# Tuning a nanobody against a plasmid stabilization protein

The target is a plasmid stabilization protein from the Patescibacteria group, possibly a single domain of it: MYRPTYTRRFEKEIKKFPKKEQVGILEKIESILENPRKFSIKLETTQPTVYRLRAGEYRIFFGLDDREKIMKIAKVERRTTQTYR

The starting nanobody, numbered sequentially along the chain rather than by an antibody scheme, is: QVQLQESGGGLVQPGGSLRLSCAASGLTSSNGSMSWYRQAPGKERELVATTVSIGNYVQYADSVKGRFTISRDNAKNTVSLQMNSLKPEDTAVYYCNLVRHVGDVYRNYWGQGTQVTVSS

Modelled complex:
Amino acid sequence: MYRPTYTRRFEKEIKKFPKKEQVGILEKIESILENPRKFSIKLETTQPTVYRLRAGEYRIFFGLDDREKIMKIAKVERRTTQTYR
Amino acid sequence: QVQLQESGGGLVQPGGSLRLSCAASGLTSSNGSMSWYRQAPGKERELVATTVSIGNYVQYADSVKGRFTISRDNAKNTVSLQMNSLKPEDTAVYYCNLVRHVGDVYRNYWGQGTQVTVSS
């Protein structure tokens, strides 16, 4: 099981959202700690490898340290429907 | 300069209780994950319990669930471990751990450890 850790960037970004949505984002992250890769999309072009997790209208970007078993939560952003077009 | 100081270890009989405490000093902010690890002689260090700086997440090793309780005071950068119903197999050196980000840099800090001995 991975331990989550949060960057300063993530901590600042999440506070901009309504509290109910902050809780939802954190609960989603916590729900996948046993197998973060299973529930996330690997971004093909990144070094080090970055994964993306969807939580409702939000996208969460993270890395993994498999040796230390740490899920490093780097940032969160709100999806917009316009990015599909 | 970040320093972690454990306290509260000692000798206790089986079934007894101890409360460990860890104070982090030299921090300019309170972010990061704080954890307790333990290492018994001849064994690998293992995670006992962990907390996070935001949200309510706690994690326990299966061997201590229902007996140990981790708590954190973010304002004081202090983490505690209440250990109840202690067993001889809980005998180990207990280490405080802090993992945090300083800008883009990932930092991992360890205390010196406190001995817990559960014996008749």
């Amino acid at each position: 099981m991975y331990r989550p850790t949060y960057t300063r960037r993530f901590e600042k970004e999440i506070k901009k959202f309504p509290k109910k949505e902050q809780v939802g984002i954190l609960e989603k992250i916590e729900s996948i700690l046993e197998n973060p890769r299973k529930f996330s999309i690997k971004l093909e072009t990144t070094q080090p490898t970055v994964y993306r997790l969807r939580a409702g209208e939000y996208r969460i970007f993270f890395g993994l340290d498999d040796r230390e078993k740490i899920m490093k939560i780097a940032k969160v952003e709100r999806r917009t429907t316009q990015t599909y077009r | 300069q970040v320093q972690l100081q454990e306290s509260g270890g000692g000798l206790v009989q089986p079934g007894g209780s101890l409360r460990l405490s860890c104070a982090a000093s030299g921090l300019t902010s309170s972010n990061g994950s704080m954890s307790w690890y333990r290492q018994a002689p001849g064994k690998e260090r293992e995670l006992v319990a962990t907390t996070v700086s935001i949200g309510n997440y706690v994690q326990y090793a299966d061997s201590v669930k229902g007996r140990f309780t981790i708590s954190r005071d973010n304002a004081k950068n202090t983490v505690s471990l209440q250990m109840n119903s202690l067993k001889p197999e809980d005998t180990a050196v207990y280490y405080c751990n802090l993992v945090r980000h300083v800008g883009d840099v990932y930092r991992n800090y360890w205390g010196q450890g406190t001995q817990v001995t559960v014996s008749s």

All structures and outcomes here are computed, not measured, and real binding may differ.

## 1. G55->I

For the G55->I mutant, the predicted strength of binding shrinks sharply. The binder's G55, in CDR2, only grazes the target's L26. Isoleucine might seem a good partner for that leucine, but the mutant has no reliable bound structure. The loop may need glycine's backbone freedom, or there may be no room for a branched side chain. The starting design remains the running best.

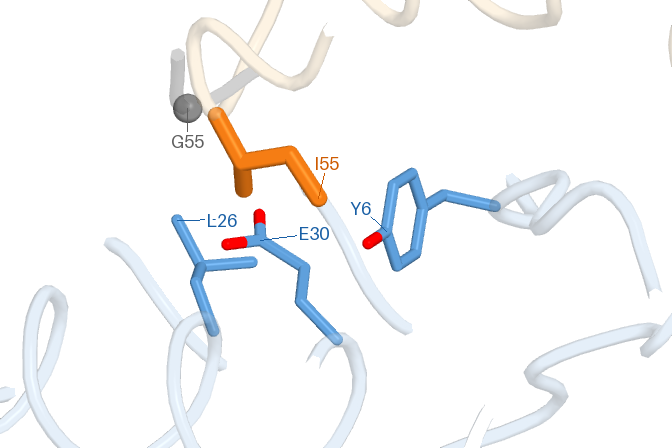
G55->I is laid onto the earlier design's pose near target Y6, L26 and E30, with the old side chain gray, the new one orange and the target's residues blue. In every panel, a dashed line is a polar contact in that particular model; the text counts only contacts that most of the models share.

## 2. S33->Q

Binding is evaluated for S33->Q, which is predicted to hurt it. In CDR1, the binder's S33 hydrogen-bonds to the backbone of target P4. With glutamine, the nanobody cannot be placed with confidence. Glutamine is also polar, but its longer reach probably suits such a close contact poorly. Serine stays.

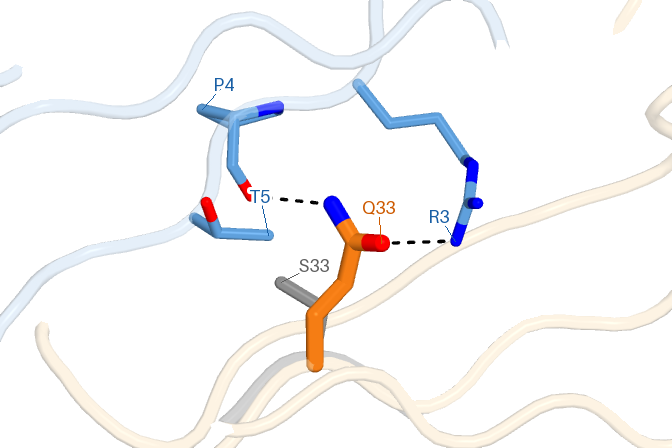
S33->Q is shown with target R3, P4 and T5.

## 3. V52->L, Y57->M and H101->T

Following V52->L, Y57->M and H101->T, the modelled complex is much less stable. In the running best, V52 of CDR2 rests against target P4 and Y6, and Y57 lies against target P4, E30 and L33. H101, in CDR3, touches target T7.

The mutant enlarges one side chain and removes two rings, and no dependable pose emerges. Blame cannot be assigned to any one mutation, and all three are dropped.

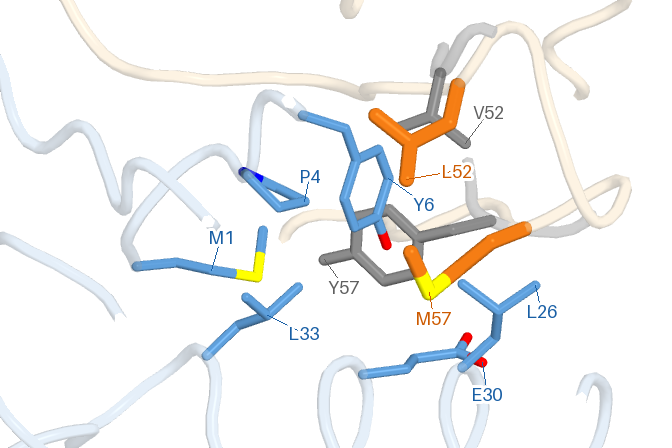
Y57->M and V52->L are shown with target M1, P4, Y6, L26, E30 and L33.

## 4. S35->A

Our model suggests that S35->A enhances recognition of the target. The binder's S35, in CDR1, hydrogen-bonds to target R3, whereas alanine makes only glancing contact. The neighbors adjust: binder S33 trades its bond to the P4 backbone for one to R3, and H101 gains a hydrogen bond to target T5 and contact with Y6. Binder I54 loses touch with target F10.

Why might giving up a hydrogen bond help? A hydroxyl must shed water to enter an interface, and R3 has other polar partners, so this one may not repay its cost. The mutant becomes the running best.

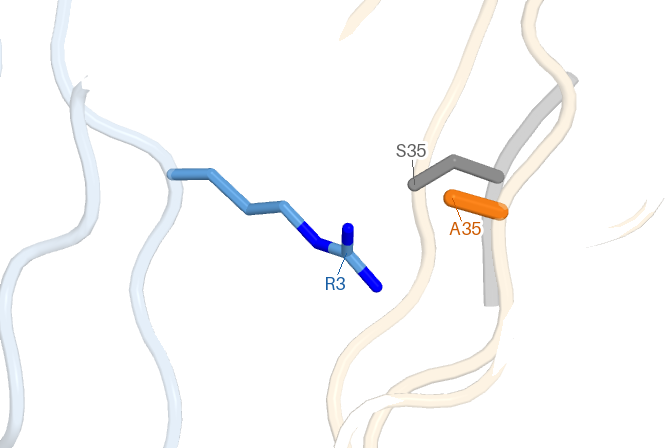
S35->A is shown beside target R3.

## 5. S33->T

With S33->T, the prediction is a regression from the running best. The binder's S33 now holds target R3 through both backbone and side-chain hydrogen bonds. Threonine instead bonds to the P4 backbone and presses against T5, while binder L47 comes into contact with R3. The added methyl group seems to steer the hydroxyl away from the arginine, so serine is retained.

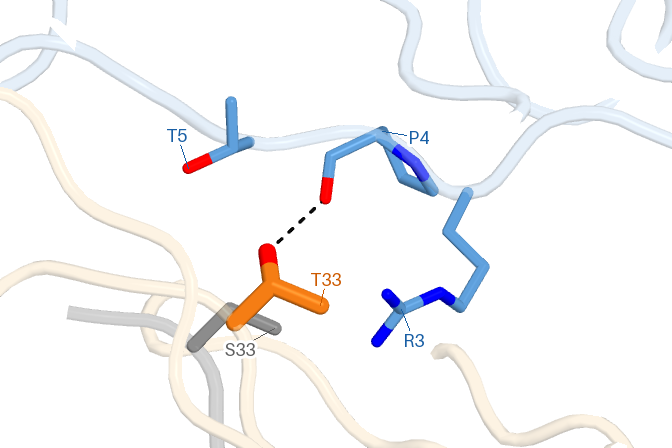
S33->T is shown with target R3, P4 and T5.

## 6. S53->G

For the S53->G mutant, predicted binding weakens greatly. The binder's S53, in CDR2, hydrogen-bonds to E11 on a target helix, and glycine keeps no lasting contact. Some packing appears elsewhere, including binder I54 against target F10, but binder Y106 loses a hydrogen bond to target D65.

A hydroxyl is a good donor for a carboxylate, and losing it is a likely cause. Glycine may also loosen the loop. The mutation is discarded.

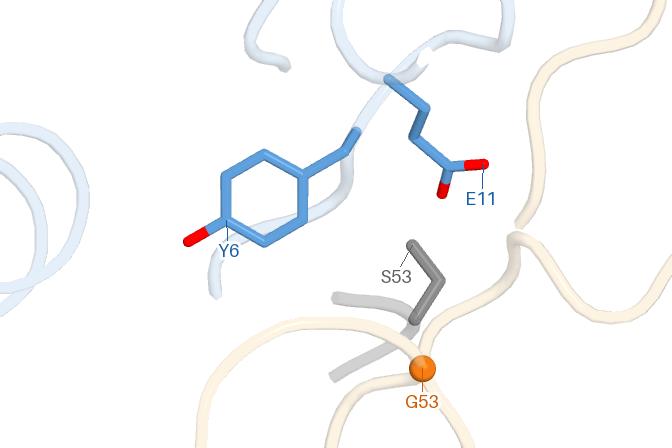
S53->G is shown with target Y6 and E11.

## 7. Y106->R

Binding is next evaluated for Y106->R, which is predicted to harm it severely. In CDR3, the binder's Y106 hydrogen-bonds to target D65 and lies against I70 and K72. Arginine forms a salt bridge with D65 and touches E68, but leaves I70 and K72. Binder H101 also loses its packing against target T5 and Y6, and Q59 loses its bond to the target's Y2 backbone.

Despite a few new CDR2 contacts, the exchange is poor. A positive charge may be ill suited to a spot beside hydrophobic I70 and positive K72. The running best is unchanged.

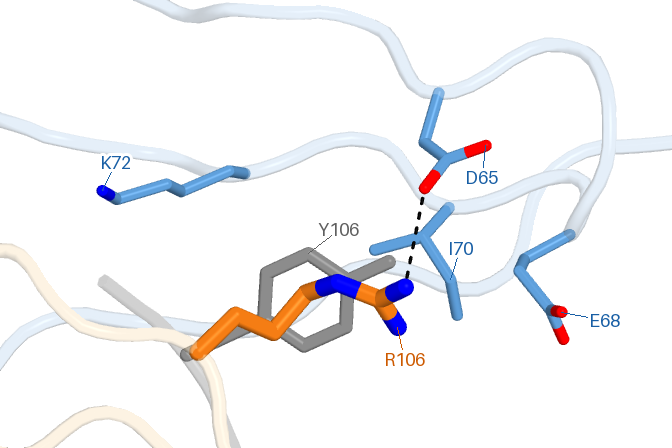
Y106->R is shown with target D65, E68, I70 and K72.

## 8. S33->T, A35->S and H101->W

Following S33->T, A35->S and H101->W, the complex is predicted to be about equally stable. Binder T33 bonds to the target's P4 backbone in place of R3, and S35 restores its bond to R3. W101 keeps histidine's contacts with target T7 and K72, but not those with T5 and Y6.

Threonine at 33 and serine at 35 have each fared worse than the alternative, so tryptophan's broad ring may be compensating. This combination cannot establish that, and it is not carried forward.

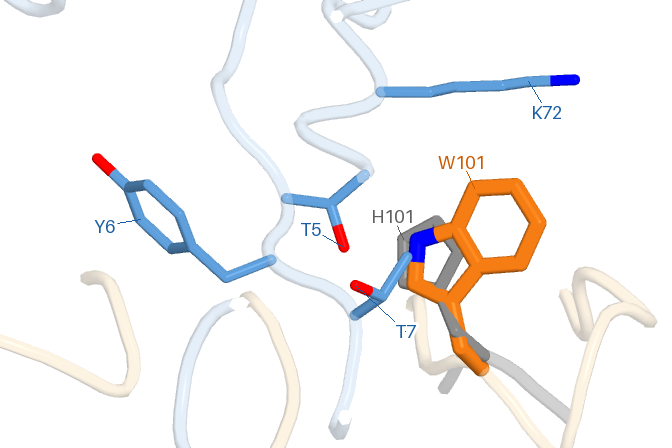
H101->W is shown with target T5, Y6, T7 and K72.

## 9. A35->Y

Our model suggests that A35->Y strongly hinders recognition of the target. The binder's A35 just brushes target R3, and with tyrosine there is no trustworthy pose. Aromatic rings can stack well on arginine, but only where they fit. Alanine's light contact probably does not signal space for a ring, and alanine is kept.

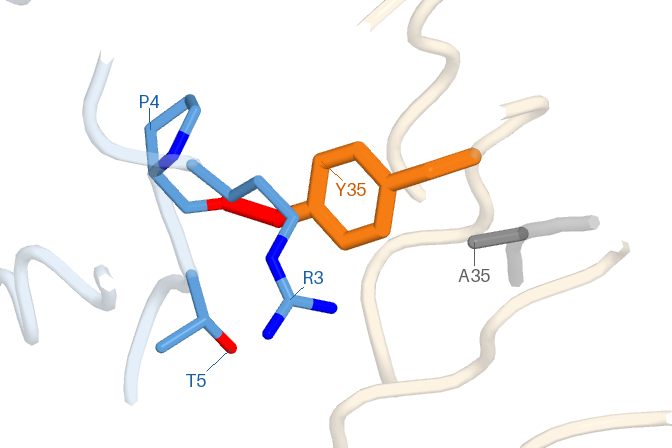
A35->Y is shown with target R3, P4 and T5.

## 10. S33->T, I54->Y and H101->W

With S33->T, I54->Y and H101->W, the predicted result is a step back from the running best. In CDR2, the binder's I54 contacts target L26. Tyrosine extends across target E11, I14, K15 and L26 and hydrogen-bonds to Q22. Binder W101 lies against target T7 and K72, losing histidine's hold on T5 and Y6.

Binder T33 bonds to target T5 and the P4 backbone, but retains only its backbone bond to R3. Binder Q59 also releases the target's Y2 backbone. Threonine is a suspect, given mutant 5, although the three effects are not separated. The set is rejected.

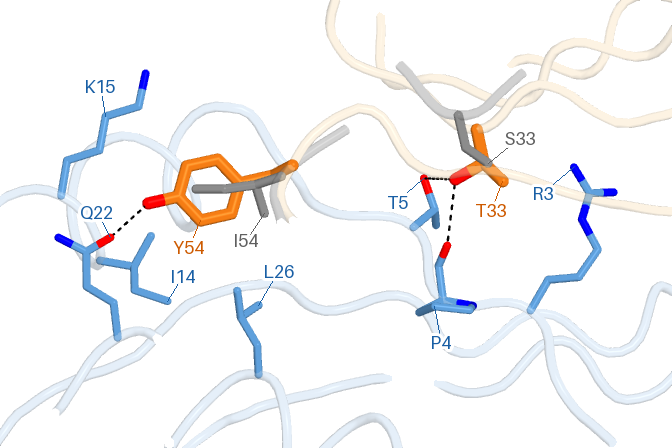
I54->Y and S33->T are shown with target R3, P4, T5, I14, K15, Q22 and L26.

## 11. A35->S, I54->V and Y106->R

For the mutant with A35->S, I54->V and Y106->R, the expected strength of binding falls steeply. It changes the binder's A35 beside target R3, shortens I54 at target L26, and takes the Y106 ring away from target D65, I70 and K72. No credible complex is found. Arginine at 106 is already very costly alone, so we learn little about valine at 54. None of these mutations is adopted.

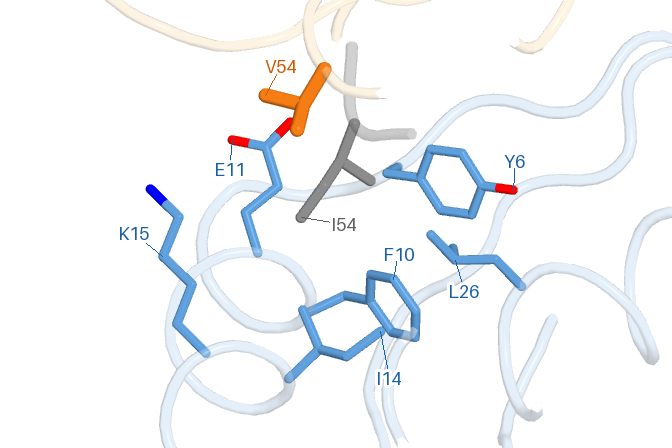
I54->V is laid onto the earlier design's pose near target Y6, F10, E11, I14, K15 and L26.

## 12. S53->A

Evaluating S53->A gives a prediction that it hurts binding. Alanine cannot make the hydrogen bond from binder S53 to target E11 and finds no steady partner. Binder H101 loses packing against target T5 and Y6, while V99 gains contact with I70.

The loss is milder than with glycine, perhaps because alanine keeps the loop firmer. Both results point to the hydroxyl, and S53 remains.

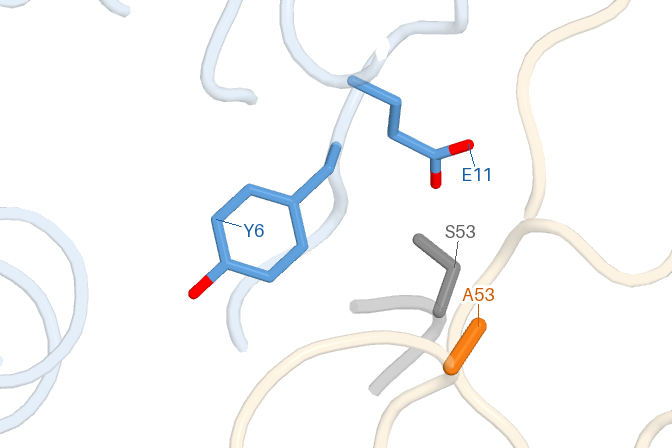
S53->A is shown with target Y6 and E11.

## 13. S30->E, I54->Y and H101->W

Following S30->E, I54->Y and H101->W, the modelled complex is more stable. Binder position 30, in CDR1, has no persistent target contact as either serine or glutamate. Where I54 touches target L26, Y54 spans Y6, E11, I14, K15 and L26 and hydrogen-bonds to Q22. Its ring can cover nonpolar surface while its hydroxyl meets a polar partner.

Binder W101 preserves the hydrogen bond to target T5 and contacts with T7 and K72, though it no longer packs against T5 or Y6. Binder Y106 loses target D65 and K72.

Compared with mutant 10, this design keeps S33 and adds glutamate at 30, and either difference could matter. No single mutation earns the credit, and all three enter the running best.

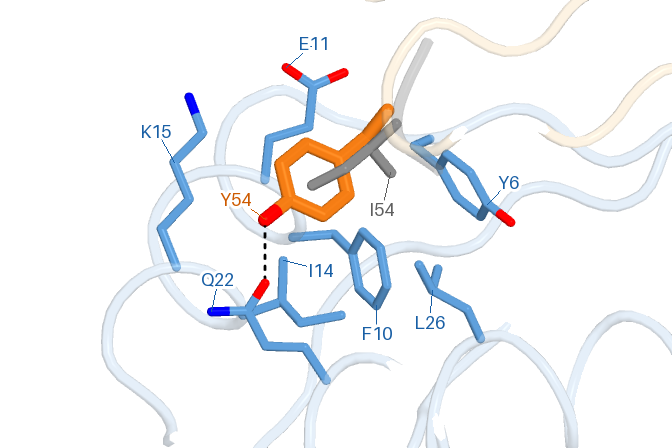
I54->Y is shown with target Y6, F10, E11, I14, K15, Q22 and L26.

## 14. A35->S

Our model suggests that A35->S hinders recognition of the target. Serine at binder position 35 again replaces alanine's faint contact with a hydrogen bond to target R3, and nothing else changes appreciably. The contacts alone do not explain the loss, but it agrees with mutant 4: burying this hydroxyl may cost more than the bond returns. A35 stays.

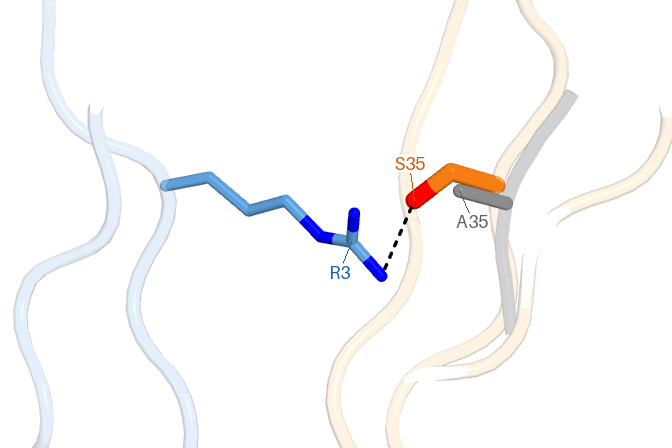
A35->S is shown beside target R3.

## 15. S33->T

With S33->T in this background, the computed outcome is a regression from the running best. Binder T33 keeps the backbone hydrogen bond to target R3 but loses serine's side-chain bond, while Y106 regains contact with target K72.

Every modelled threonine at 33 has lacked that side-chain bond, which suggests that branching interferes with its geometry. This also makes threonine a likelier contributor to the loss in mutant 10. Serine is kept.

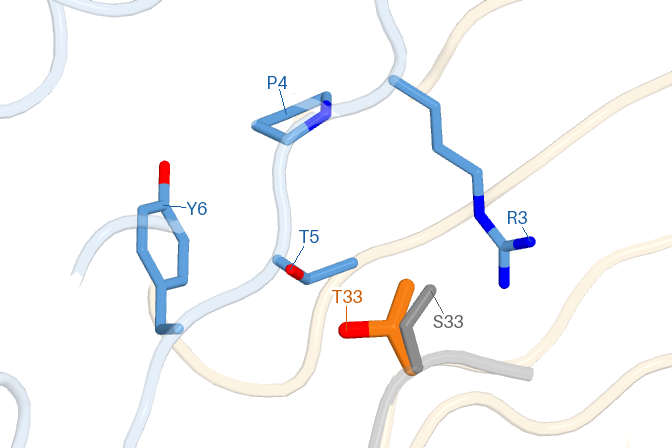
S33->T is shown with target R3, P4, T5 and Y6.

## 16. Y57->W

For the Y57->W mutant, the predicted strength of binding drops sharply. Tryptophan at this CDR2 position meets the same target residues as tyrosine: P4, E30 and L33. Nearby, binder Q59 loses its hydrogen bond to the target's Y2 backbone, and farther away Y106 picks up target K72.

The larger ring may displace the start of the target chain, though these changes hardly account for so large a loss. Tyrosine remains.

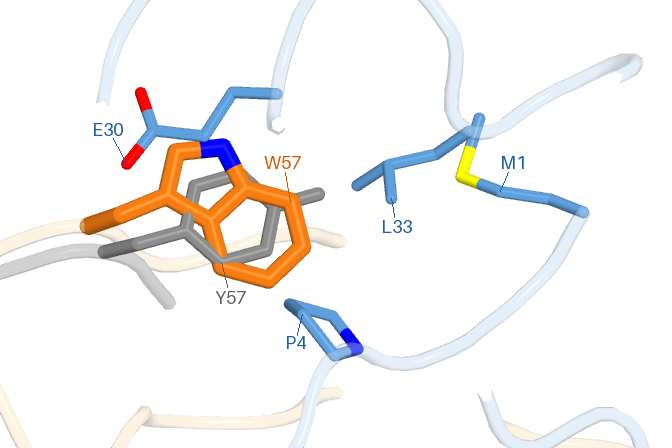
Y57->W is shown with target M1, P4, E30 and L33.

## 17. S53->F

Binding is evaluated for S53->F, which is expected to damage it badly. Phenylalanine gives up the bond from binder S53 to target E11 and settles on no other partner. The binder's E30 gains a salt bridge with target K15, and its N31 backbone bonds to E11, but Q59 loses the target's Y2 backbone and V99 loses T5.

Glycine, alanine and phenylalanine differ widely in size, yet none can offer E11 a side-chain hydrogen bond. That shared lack is the simplest explanation, and S53 is retained.

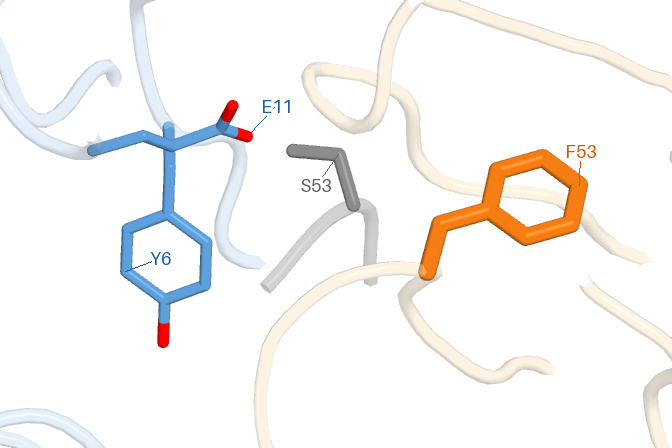
S53->F is shown with target Y6 and E11.

## 18. V52->D

Following V52->D, the complex is predicted to be far less stable. The binder's V52 sits against the ring of target Y6, and the aspartate mutant yields no convincing pose. Placing a carboxylate in a nonpolar contact probably strips it of water without supplying an opposite charge. Valine stays.

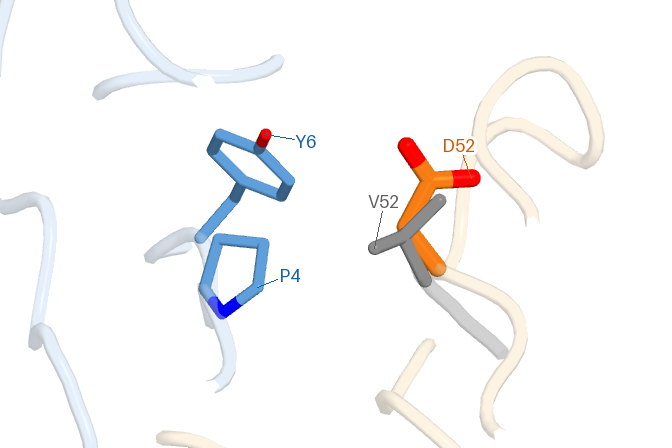
V52->D is shown with target P4 and Y6.

## 19. Y106->M

Our model suggests that Y106->M enhances recognition of the target. The binder's Y106 now rests only against target I70, and methionine lightly brushes D65, E68 and I70. The notable gain is elsewhere in CDR3, where binder D104 forms a salt bridge with target K72.

A slimmer, flexible side chain may let the loop settle so that this pair can meet. Unlike arginine, methionine brings no positive charge near K72. The mutation is carried forward.

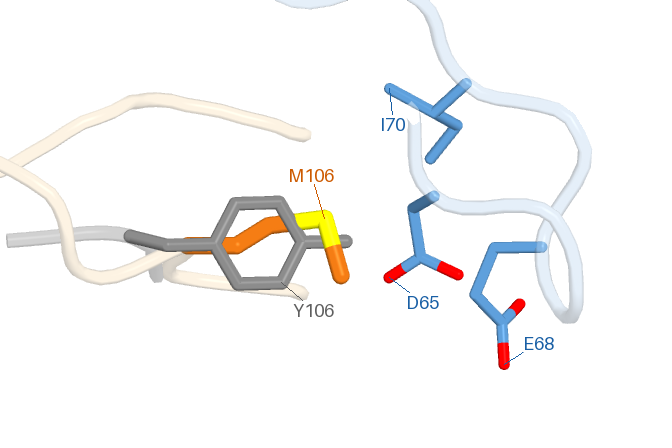
Y106->M is shown with target D65, E68 and I70.

## What the target wants from a binder

The best design overall carries S30->E, S35->A, I54->Y, H101->W and Y106->M. It has a confidently modelled interface and is predicted to bind far better than the starting nanobody.

Its sequence is: QVQLQESGGGLVQPGGSLRLSCAASGLTSENGSMAWYRQAPGKERELVATTVSYGNYVQYADSVKGRFTISRDNAKNTVSLQMNSLKPEDTAVYYCNLVRWVGDVMRNYWGQGTQVTVSS

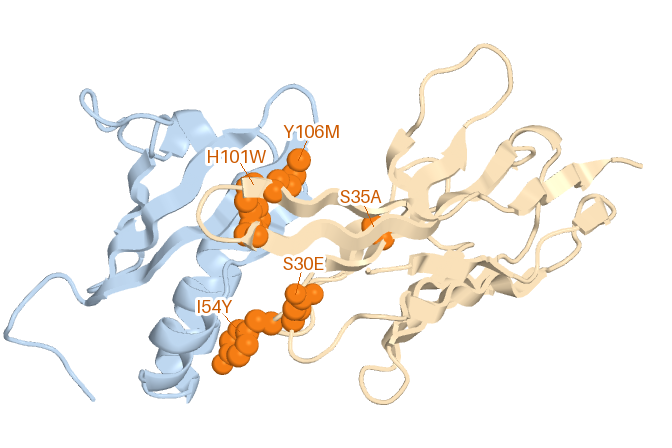
The whole final complex is shown with the target pale blue, the binder pale orange and the side chains that differ from the start as orange spheres.

Around target R3, the predictions favor hydrogen bonds from binder S33, framework Y37, T50 and N97, with V99 packed against R3 and T5. They prefer unbranched serine at 33 and small, nonpolar alanine at 35.

At the target's helices, they favor the hydroxyl of binder S53 facing E11, which N31 also engages. CDR2 supplies the packing: nonpolar V52 against target Y6, Y54 across the surface from Y6 to L26 with a bond to Q22, and Y57 against target P4, E30 and L33. Binder Q59 holds the start of the target chain, and glycine is preferred to isoleucine at 55.

In CDR3, they favor W101 along target T5, T7 and K72, and a flexible, uncharged residue at 106, with D104 paired to K72. Support for binder E30, Y54 and W101 applies to the three as a group.

The predictions argue against added bulk at binder positions 33, 35, 55 and 57, loss of the hydroxyl at 53, a negative charge at 52 and arginine at 106. They favor overall fit above any single new hydrogen bond or salt bridge.